The target is a DUF1896 domain-containing protein.

Target sequence: MTAIHFSYYELSLLAFLRESHPEKADDIPFVKERAAGASEAYAEAFNAGLPIAECIGIANNTLYAGLHFSRHDTISSVLWNEFSAEVPLEAVRETAIRLRPLLESIFAKYPISDEFAYMPEYNSLYTEITGFVQLKLEEDGIL

Starting nanobody, numbered sequentially along the chain: QVQLVESGGGLVQPGRSLRLSCAASGYGFSIRLAAWYRQAPGKQRELVASIFGDDNTKYADSVKGRFTISRDNGKNTVYLQMNSLKPEDTAVYYCNVGWGLYWGQGTQVTVSS

Predicted complex (target, then binder):
């Protein structure tokens, strides 16, 4: 049933986007396109005779491609680790959502990819975000 | 959609231990941030423990050394091991995942002689 298949991958992706890519969570055409692609990838792998576990893995790779590195999670981790006195845990999500568009010029300098969190440049990005957040909090008299 | 089910609460004597569990269903990707809060009658809900990733943890001063937050990513489950319980720990304990996005219904912990 199309609605049932649509619901599973769409719901899974929506939950992930809400947590890790909130700027994309309202983009329903994107969600539908990805979910359809994941379903197609599953069927293709299944028809090629791959084990079910491998079919699931291939579908998930398609569903989440390009989304494994999260700008939002990176900002959230900086706030949680470095600014817990200024930003309580309950405010981290909203603060990170507000900060993300202000950090676009910093993110643009880095080779963001699904593997970026494992690259040495991640530490440079993290430090740069920390410095920006410090400056922004000082300018705003503490968010 | 996402559902959180807490379990493991109960009535125990002071000095005893309990282990709380929070199982997330409908969540197809690993939890990044999970936290336990508690709320005693007539009081504000307070943060007890949080975990980011696999082993980056924080605790309220009132529970440090007694409580341990942990997780099992294979089961999408978060745990709170509560040792050396005191009457002051009496509260409803709530699981939260996703930086405040999803909350459980709570499990009662009562520490009384």
């Amino acid at each position: 049933m199309t609605a049932i298949h649509f619901s599973y991958y769409e719901l899974s992706l929506l939950a992930f986007l809400r947590e890790s890519h909130p700027e994309k969570a309202d983009d329903i055409p994107f969600v539908k396109e990805r979910a359809a692609g994941a379903s197609e990838a599953y069927a293709e792998a299944f028809n090629a005779g791959l084990p079910i576990a491998e079919c699931i893995g291939i579908a998930n790779n398609t569903l989440y491609a390009g989304l494994h590195f999260s700008r939002h999670d990176t900002i959230s981790s900086v706030l949680w680790n470095e600014f817990s006195a200024e930003v309580p845990l309950e405010a981290v999500r909203e603060t990170a959502i507000r900060l993300r568009p202000l950090l676009e010029s910093i993110f643009a300098k880095y080779p963001i990819s699904d593997e970026f969190a494992y690259m040495p440049e991640y530490n440079s990005l993290y430090t740069e975000i920390t410095g920006f957040v410090q400056l922004k909090l000082e300018e705003d008299g503490i968010l | 959609q996402v559902q959180l089910v807490e379990s493991g609460g109960g009535l125990v004597q002071p000095g005893r231990s309990l282990r709380l569990s929070c199982a997330a269903s409908g969540y197809g990707f690993s939890i990044r941030l999970a936290a336990w809060y508690r709320q005693a009658p007539g009081k504000q809900r307070e943060l007890v423990a949080s975990i980011f990733g696999d082993d980056n943890t924080k605790y309220a001063d009132s529970v440090k050394g007694r409580f341990t937050i942990s997780r099992d990513n294979g089961k999408n489950t978060v745990y709170l091991q509560m040792n050396s319980l005191k009457p002051e720990d009496t509260a409803v304990y709530y699981c939260n995942v996703g930086w405040g996005l999803y909350w459980g219904q709570g499990t009662q912990v009562t520490v009384s002689s």

All structures and binding outcomes here come from computation, and none has been measured.

## Trial 1

Does changing Y to H at position 27, F to I at 29 and R to H at 32 strengthen or weaken the predicted complex? It weakens it greatly, leaving no reliable pose.

All three sit in the binder's CDR1. Y27 has no lasting contact, but F29 rests against target F16, and R32 touches target E19 and forms a salt bridge with D73. Losing the aromatic ring or the positive charge could matter, though their effects cannot be separated. The starting design stays.

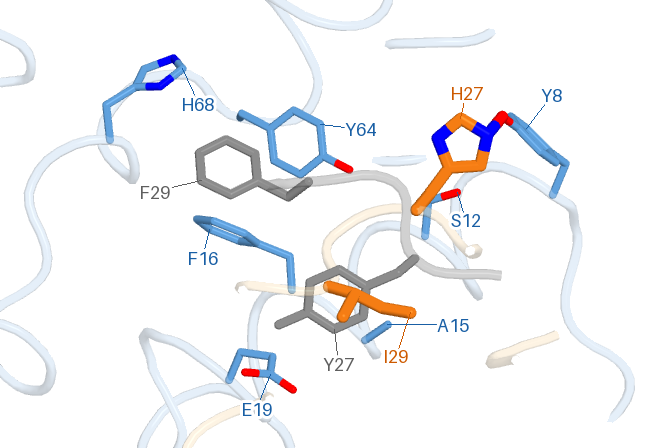
Y to H at 27 and F to I at 29 near target F16, E19 and Y64, with old side chains gray, new ones orange and target residues blue. Dashes in these pictures mark polar contacts in a single prediction; the discussion ignores those that don't recur across predictions.

## Trial 2

Do L to F at position 33 and N to Y at 56 weaken predicted binding? No, they strengthen it.

In CDR1, F33 lies against target W80 and L89, as leucine did. In CDR2, Y56 keeps the contact with W80 but gives up a hydrogen bond to target N81. Binder F52 and W99 also gain contacts with target D73, while R32 stops packing against E19. Larger rings may cover this hydrophobic patch better, but neither substitution can be credited alone. Both carry forward.

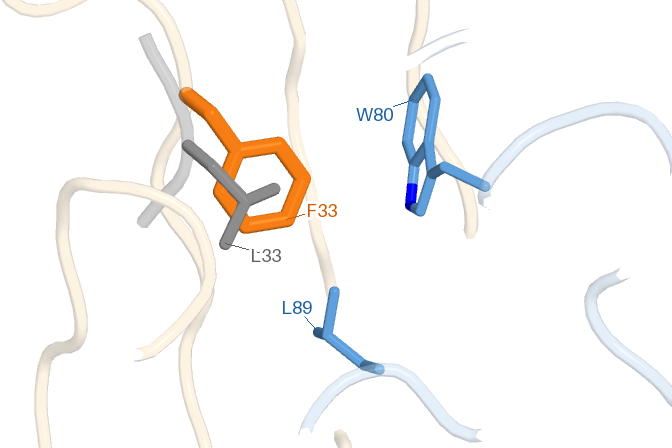
L to F at 33, beside target W80 and L89.

## Trial 3

Does F to L at position 52 hurt the binder's predicted binding? No, it helps.

This CDR2 residue still packs against target S77 and W80 but no longer reaches D73, and binder F29 loses touch with target Y64. Leucine may fit more comfortably while staying hydrophobic, although the contacts alone do not explain the gain. L52 joins the best design so far.

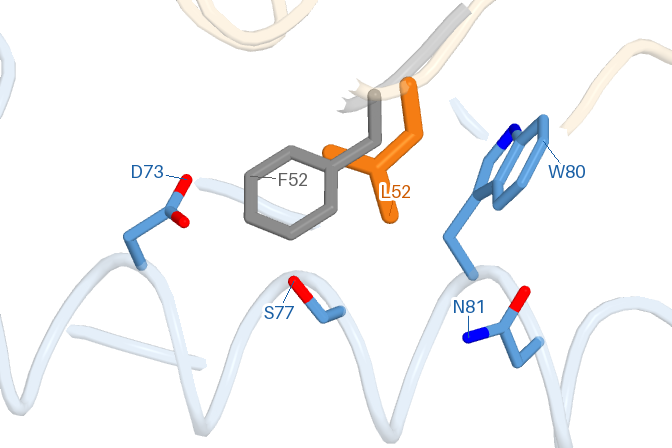
F to L at 52, near target D73, S77 and W80.

## Trial 4

Is the modelled complex stronger or weaker with F to W at position 33, K to Q at 58 and Y to I at 102? Much weaker, with no dependable pose.

Binder K58, in CDR2, lies along target W80 and hydrogen-bonds to its backbone, which the shorter glutamine may not manage. Tryptophan at 33 could crowd W80 and L89, while Y102 in CDR3 only grazes the target. None of these substitutions is kept.

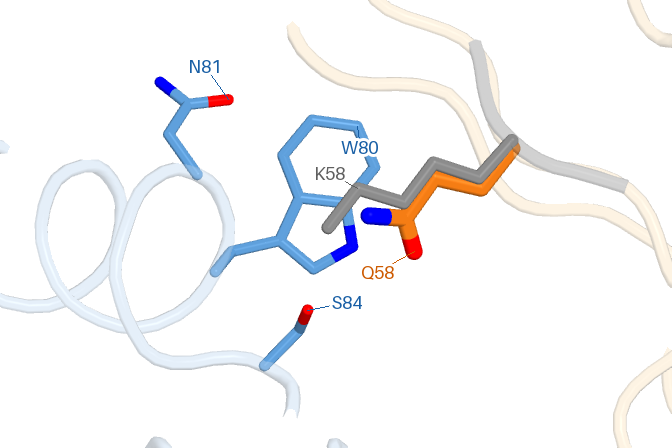
K to Q at 58 near target W80, N81 and S84, with the variant overlaid on the earlier pose.

## Trial 5

Is R to N at position 32 expected to weaken binding? Yes, it is.

Binder R32 packs against target D73 and pairs with its negative charge. The short, neutral asparagine only brushes D73 and E19. Elsewhere, binder Y37 stops packing against target E90, and hydrogen bonds from binder S50 to W80 and from W99 to D73 disappear. In this design, arginine may help steady the wider interface, and it stays.

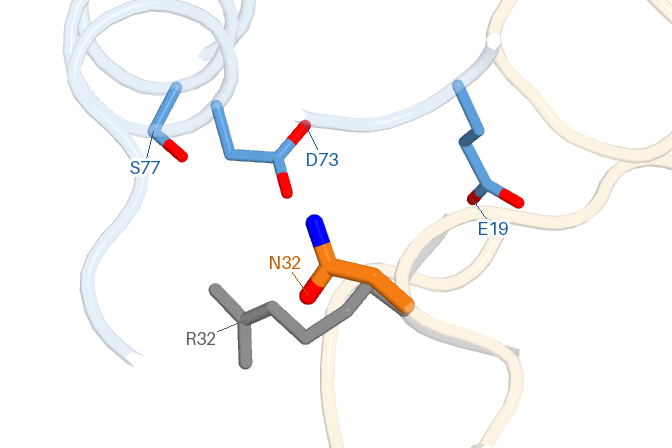
R to N at 32, near target E19, D73 and S77.

## Trial 6

Do Y to S at position 27, F to T at 33 and Y to A at 102 hurt predicted binding? Yes, badly, and the binder has no trustworthy placement.

Each substitution trades a ring for a small side chain. Binder Y27 and Y102 contribute little direct contact, so suspicion falls on position 33, where threonine offers less hydrophobic surface to target W80 and L89. The tyrosines might also support their loops. All three substitutions are dropped.

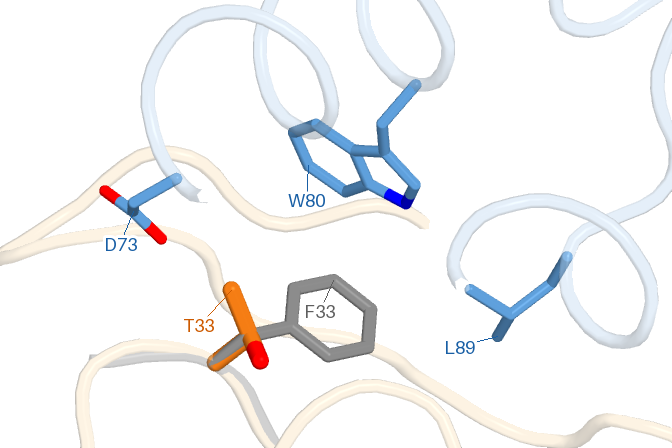
F to T at 33 near target W80 and L89, with the variant overlaid on the earlier pose.

## Trial 7

Do R to N at position 32, Y to L at 56 and L to Q at 101 strengthen or weaken the computed complex? They weaken it sharply, and no convincing pose emerges.

Besides giving up the salt bridge to target D73, this variant removes the ring at 56 that lies against target W80. Binder L101, in CDR3, nestles against target R18, E19 and R93. These charged residues have nonpolar stems, which may suit leucine better than glutamine. The best design so far stands.

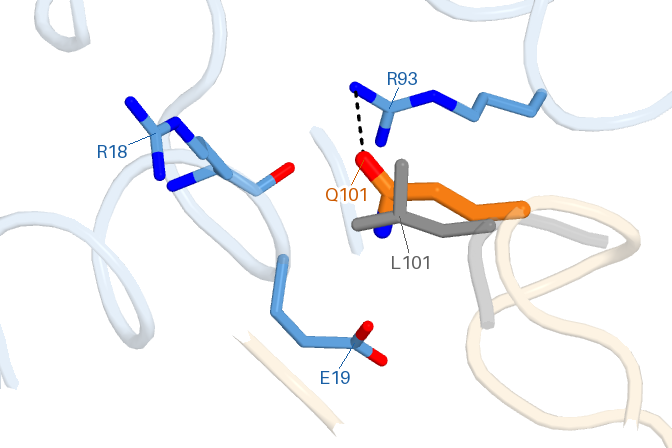
L to Q at 101, among target R18, E19 and R93.

## Trial 8

Do R to N at position 32, F to L at 33 and Y to N at 56 weaken modelled binding? No, they strengthen it.

Binder N32 again makes only glancing contact, and W99 loses its hydrogen bond to target D73. However, L33 still covers target W80 and L89, and N56 regains its hydrogen bond to N81 while touching W80.

This variant differs from that of trial 5 only at 33 and 56, so the original pair works better alongside N32 and L52, perhaps helped by the restored bond. A substitution's value evidently depends on its neighbors. All three carry forward.

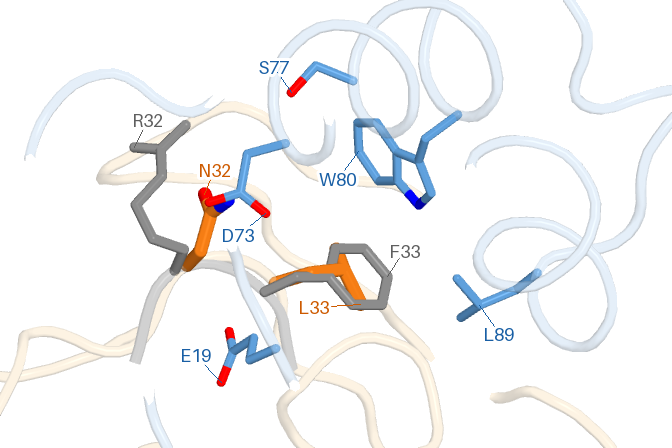
F to L at 33 and R to N at 32, near target E19, D73, W80 and L89.

## Trial 9

Are G to S at position 28 and G to D at 98 predicted to hurt binding? Yes, severely.

Binder S28 skims target Y64 much as glycine did. In CDR3, G98 scarcely meets target E19, whereas D98 presses against it, bringing negative charges together. Crowding and repulsion plausibly outweigh a new contact between binder W99 and target R93, though S28 may contribute too. Both glycines stay.

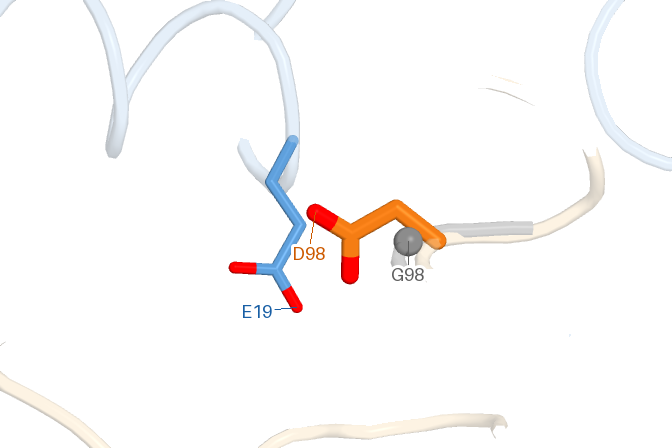
G to D at 98, beside target E19.

## Trial 10

Do Y to D at position 27, N to V at 56 and L to Q at 101 make the predicted complex stronger or weaker? Far weaker, without a credible pose.

In the best design so far, binder Y27 now hydrogen-bonds to target E19, and aspartate would offer a like charge instead. Valine at 56 has no side-chain group to bond with target N81, and glutamine makes 101 polar. Any of these could be responsible, and none is retained.

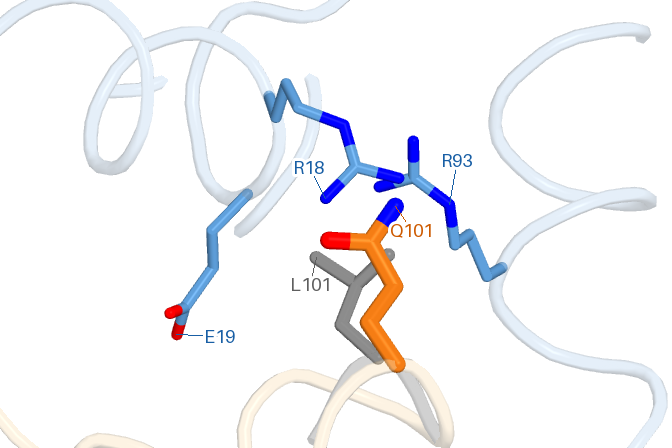
L to Q at 101 near target R18, E19 and R93, with the variant overlaid on the earlier pose.

## Trial 11

Do F to R at position 29 and G to R at 98 weaken computed binding? Yes, greatly, leaving the binder's position uncertain.

Arginine might seem a natural partner for target E19. But binder F29 now packs against target A15, F16 and E19, a partly nonpolar surface that probably favors a ring, and position 98 may lack room for a long side chain. Neither substitution is kept.

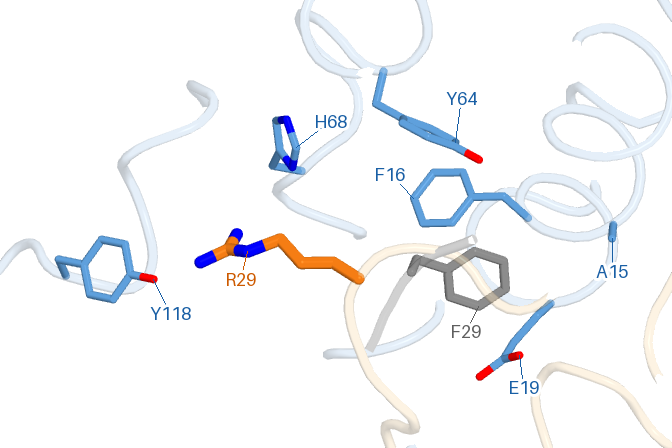
F to R at 29 near target A15, F16 and E19, with the variant overlaid on the earlier pose.

## Trial 12

Does G to M at position 98 hurt expected binding? Yes, heavily, and no reliable pose remains.

This substitution comes alone, and methionine is neutral, so charge cannot be the whole difficulty at 98. Together with the aspartate and arginine variants, it suggests that space beside target E19 is tight, or that CDR3 needs glycine's backbone flexibility. G98 stays.

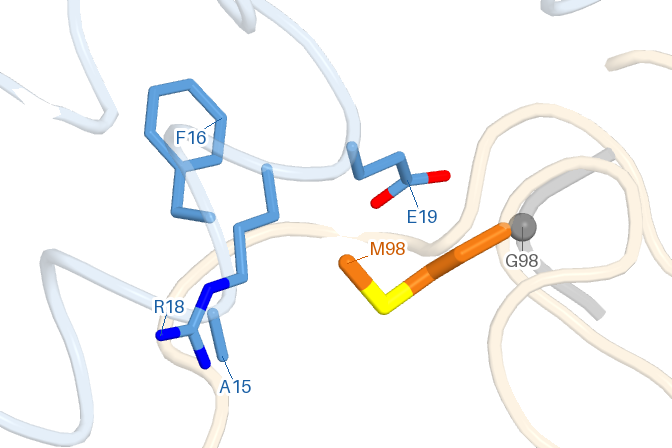
G to M at 98, near target A15, F16, R18 and E19.

## Trial 13

Do F to W at position 29, L to I at 33 and Y to L at 102 strengthen or weaken the modelled complex? They weaken it considerably.

Binder W29 touches target A15 and E19 but misses F16, and L102 makes no steady contact. I33 leaves target W80 and L89, its backbone bonding to E19 instead, which suggests the binder has shifted. Binder N56 loses its bond to N81, and new contacts from A35 to target L89 and from W99 to R93 apparently fail to compensate. The variant is set aside.

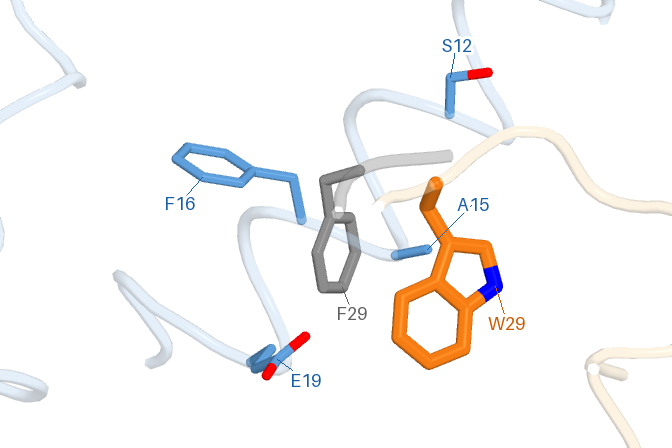
F to W at 29 near target A15, F16 and E19, with the old binder overlaid on the new pose.

## Trial 14

Do Y to R at position 27, N to F at 56 and L to Q at 101 weaken predicted binding? Yes, by a wide margin, with no dependable pose.

Arginine could in principle replace tyrosine's bond to target E19, but phenylalanine at 56 cannot replace the bond to N81. Every variant with Q101 has fared badly, though always with other substitutions, so its guilt is unproven. Nothing carries forward.

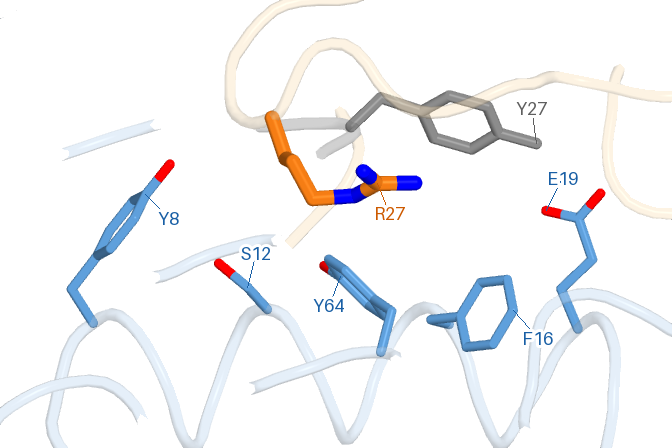
Y to R at 27 near target F16, E19 and Y64, with the variant overlaid on the earlier pose.

## Trial 15

Do F to D at position 29, N to T at 32 and L to I at 33 hurt modelled binding? Yes, drastically, and the pose is in doubt.

Aspartate would put a negative charge where binder F29 meets target F16 and E19. Isoleucine branches closer to the backbone than leucine and may fit W80 and L89 less well. Binder N32 has little contact to lose. The best design so far is unchanged.

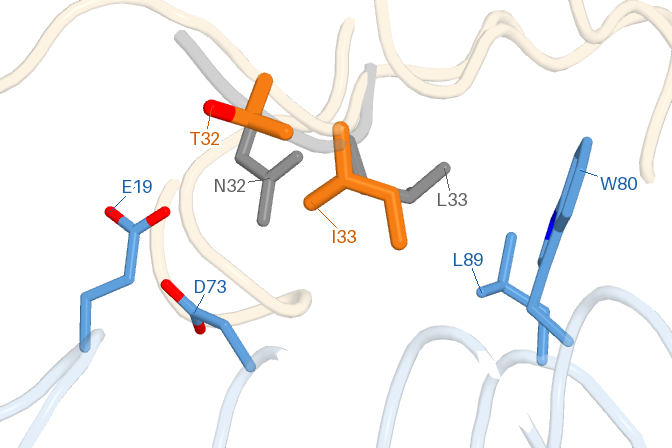
L to I at 33 and N to T at 32 near target E19, D73, W80 and L89, with the variant overlaid on the earlier pose.

## Trial 16

Do Y to K at position 27, L to M at 33 and L to D at 52 strengthen or weaken the predicted complex? They weaken it greatly, giving no trustworthy pose.

Binder L52 lies against target S77 and W80, where burying a charged aspartate would probably be costly. Methionine keeps 33 hydrophobic, while lysine replaces the tyrosine bonded to target E19. The blame cannot be divided, and all three are discarded.

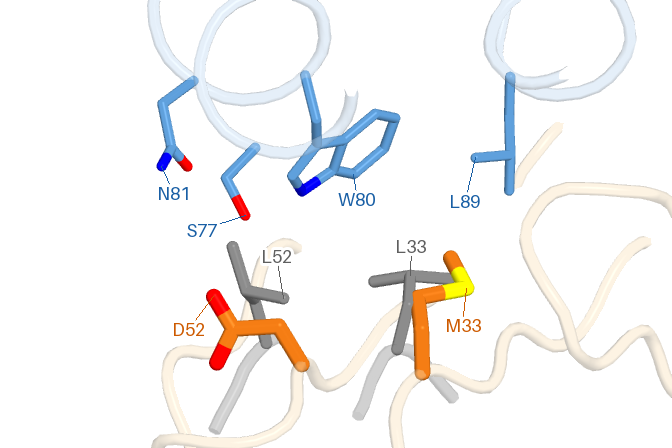
L to M at 33 and L to D at 52, near target S77, W80 and L89.

## The overall best

The best design comes from trial 8. It differs from the start only by R to N at position 32 and F to L at 52, yet its predicted binding is far better and its interface is confidently modelled.

Final sequence: QVQLVESGGGLVQPGRSLRLSCAASGYGFSINLAAWYRQAPGKQRELVASILGDDNTKYADSVKGRFTISRDNGKNTVYLQMNSLKPEDTAVYYCNVGWGLYWGQGTQVTVSS

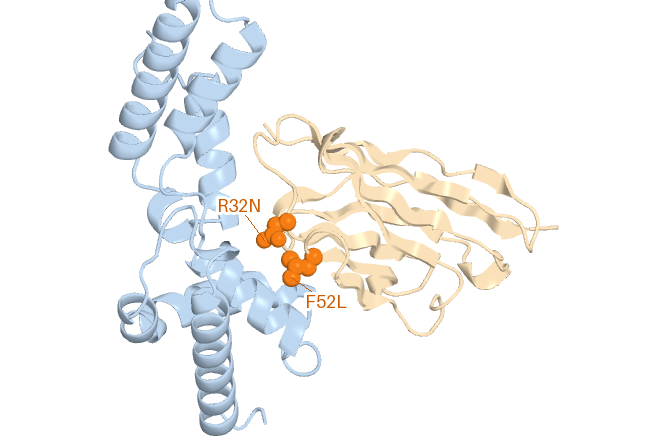
The final complex, with the target pale blue, the binder pale orange and the side chains that differ from the start as orange spheres.

## What this target wants

The predictions favor hydrophobic cover for target W80 and L89, supplied by binder L33, L52 and W99, with support from L47 and S50. Around that patch they favor hydrogen bonds from binder N56 to target N81, K58 to the W80 backbone and Y37 to E90. Near target E19, they favor the bonding Y27, an F29 that reaches F16, and an L101 that lies against R18 and R93. A salt bridge from position 32 to target D73 is dispensable alongside L33, L52 and N56.

The clearest thing to avoid is replacing binder G98. More tentatively, since these substitutions came in groups, the predictions disfavor charge at 29 or 52, glutamine at 101, and threonine, isoleucine or tryptophan at 33.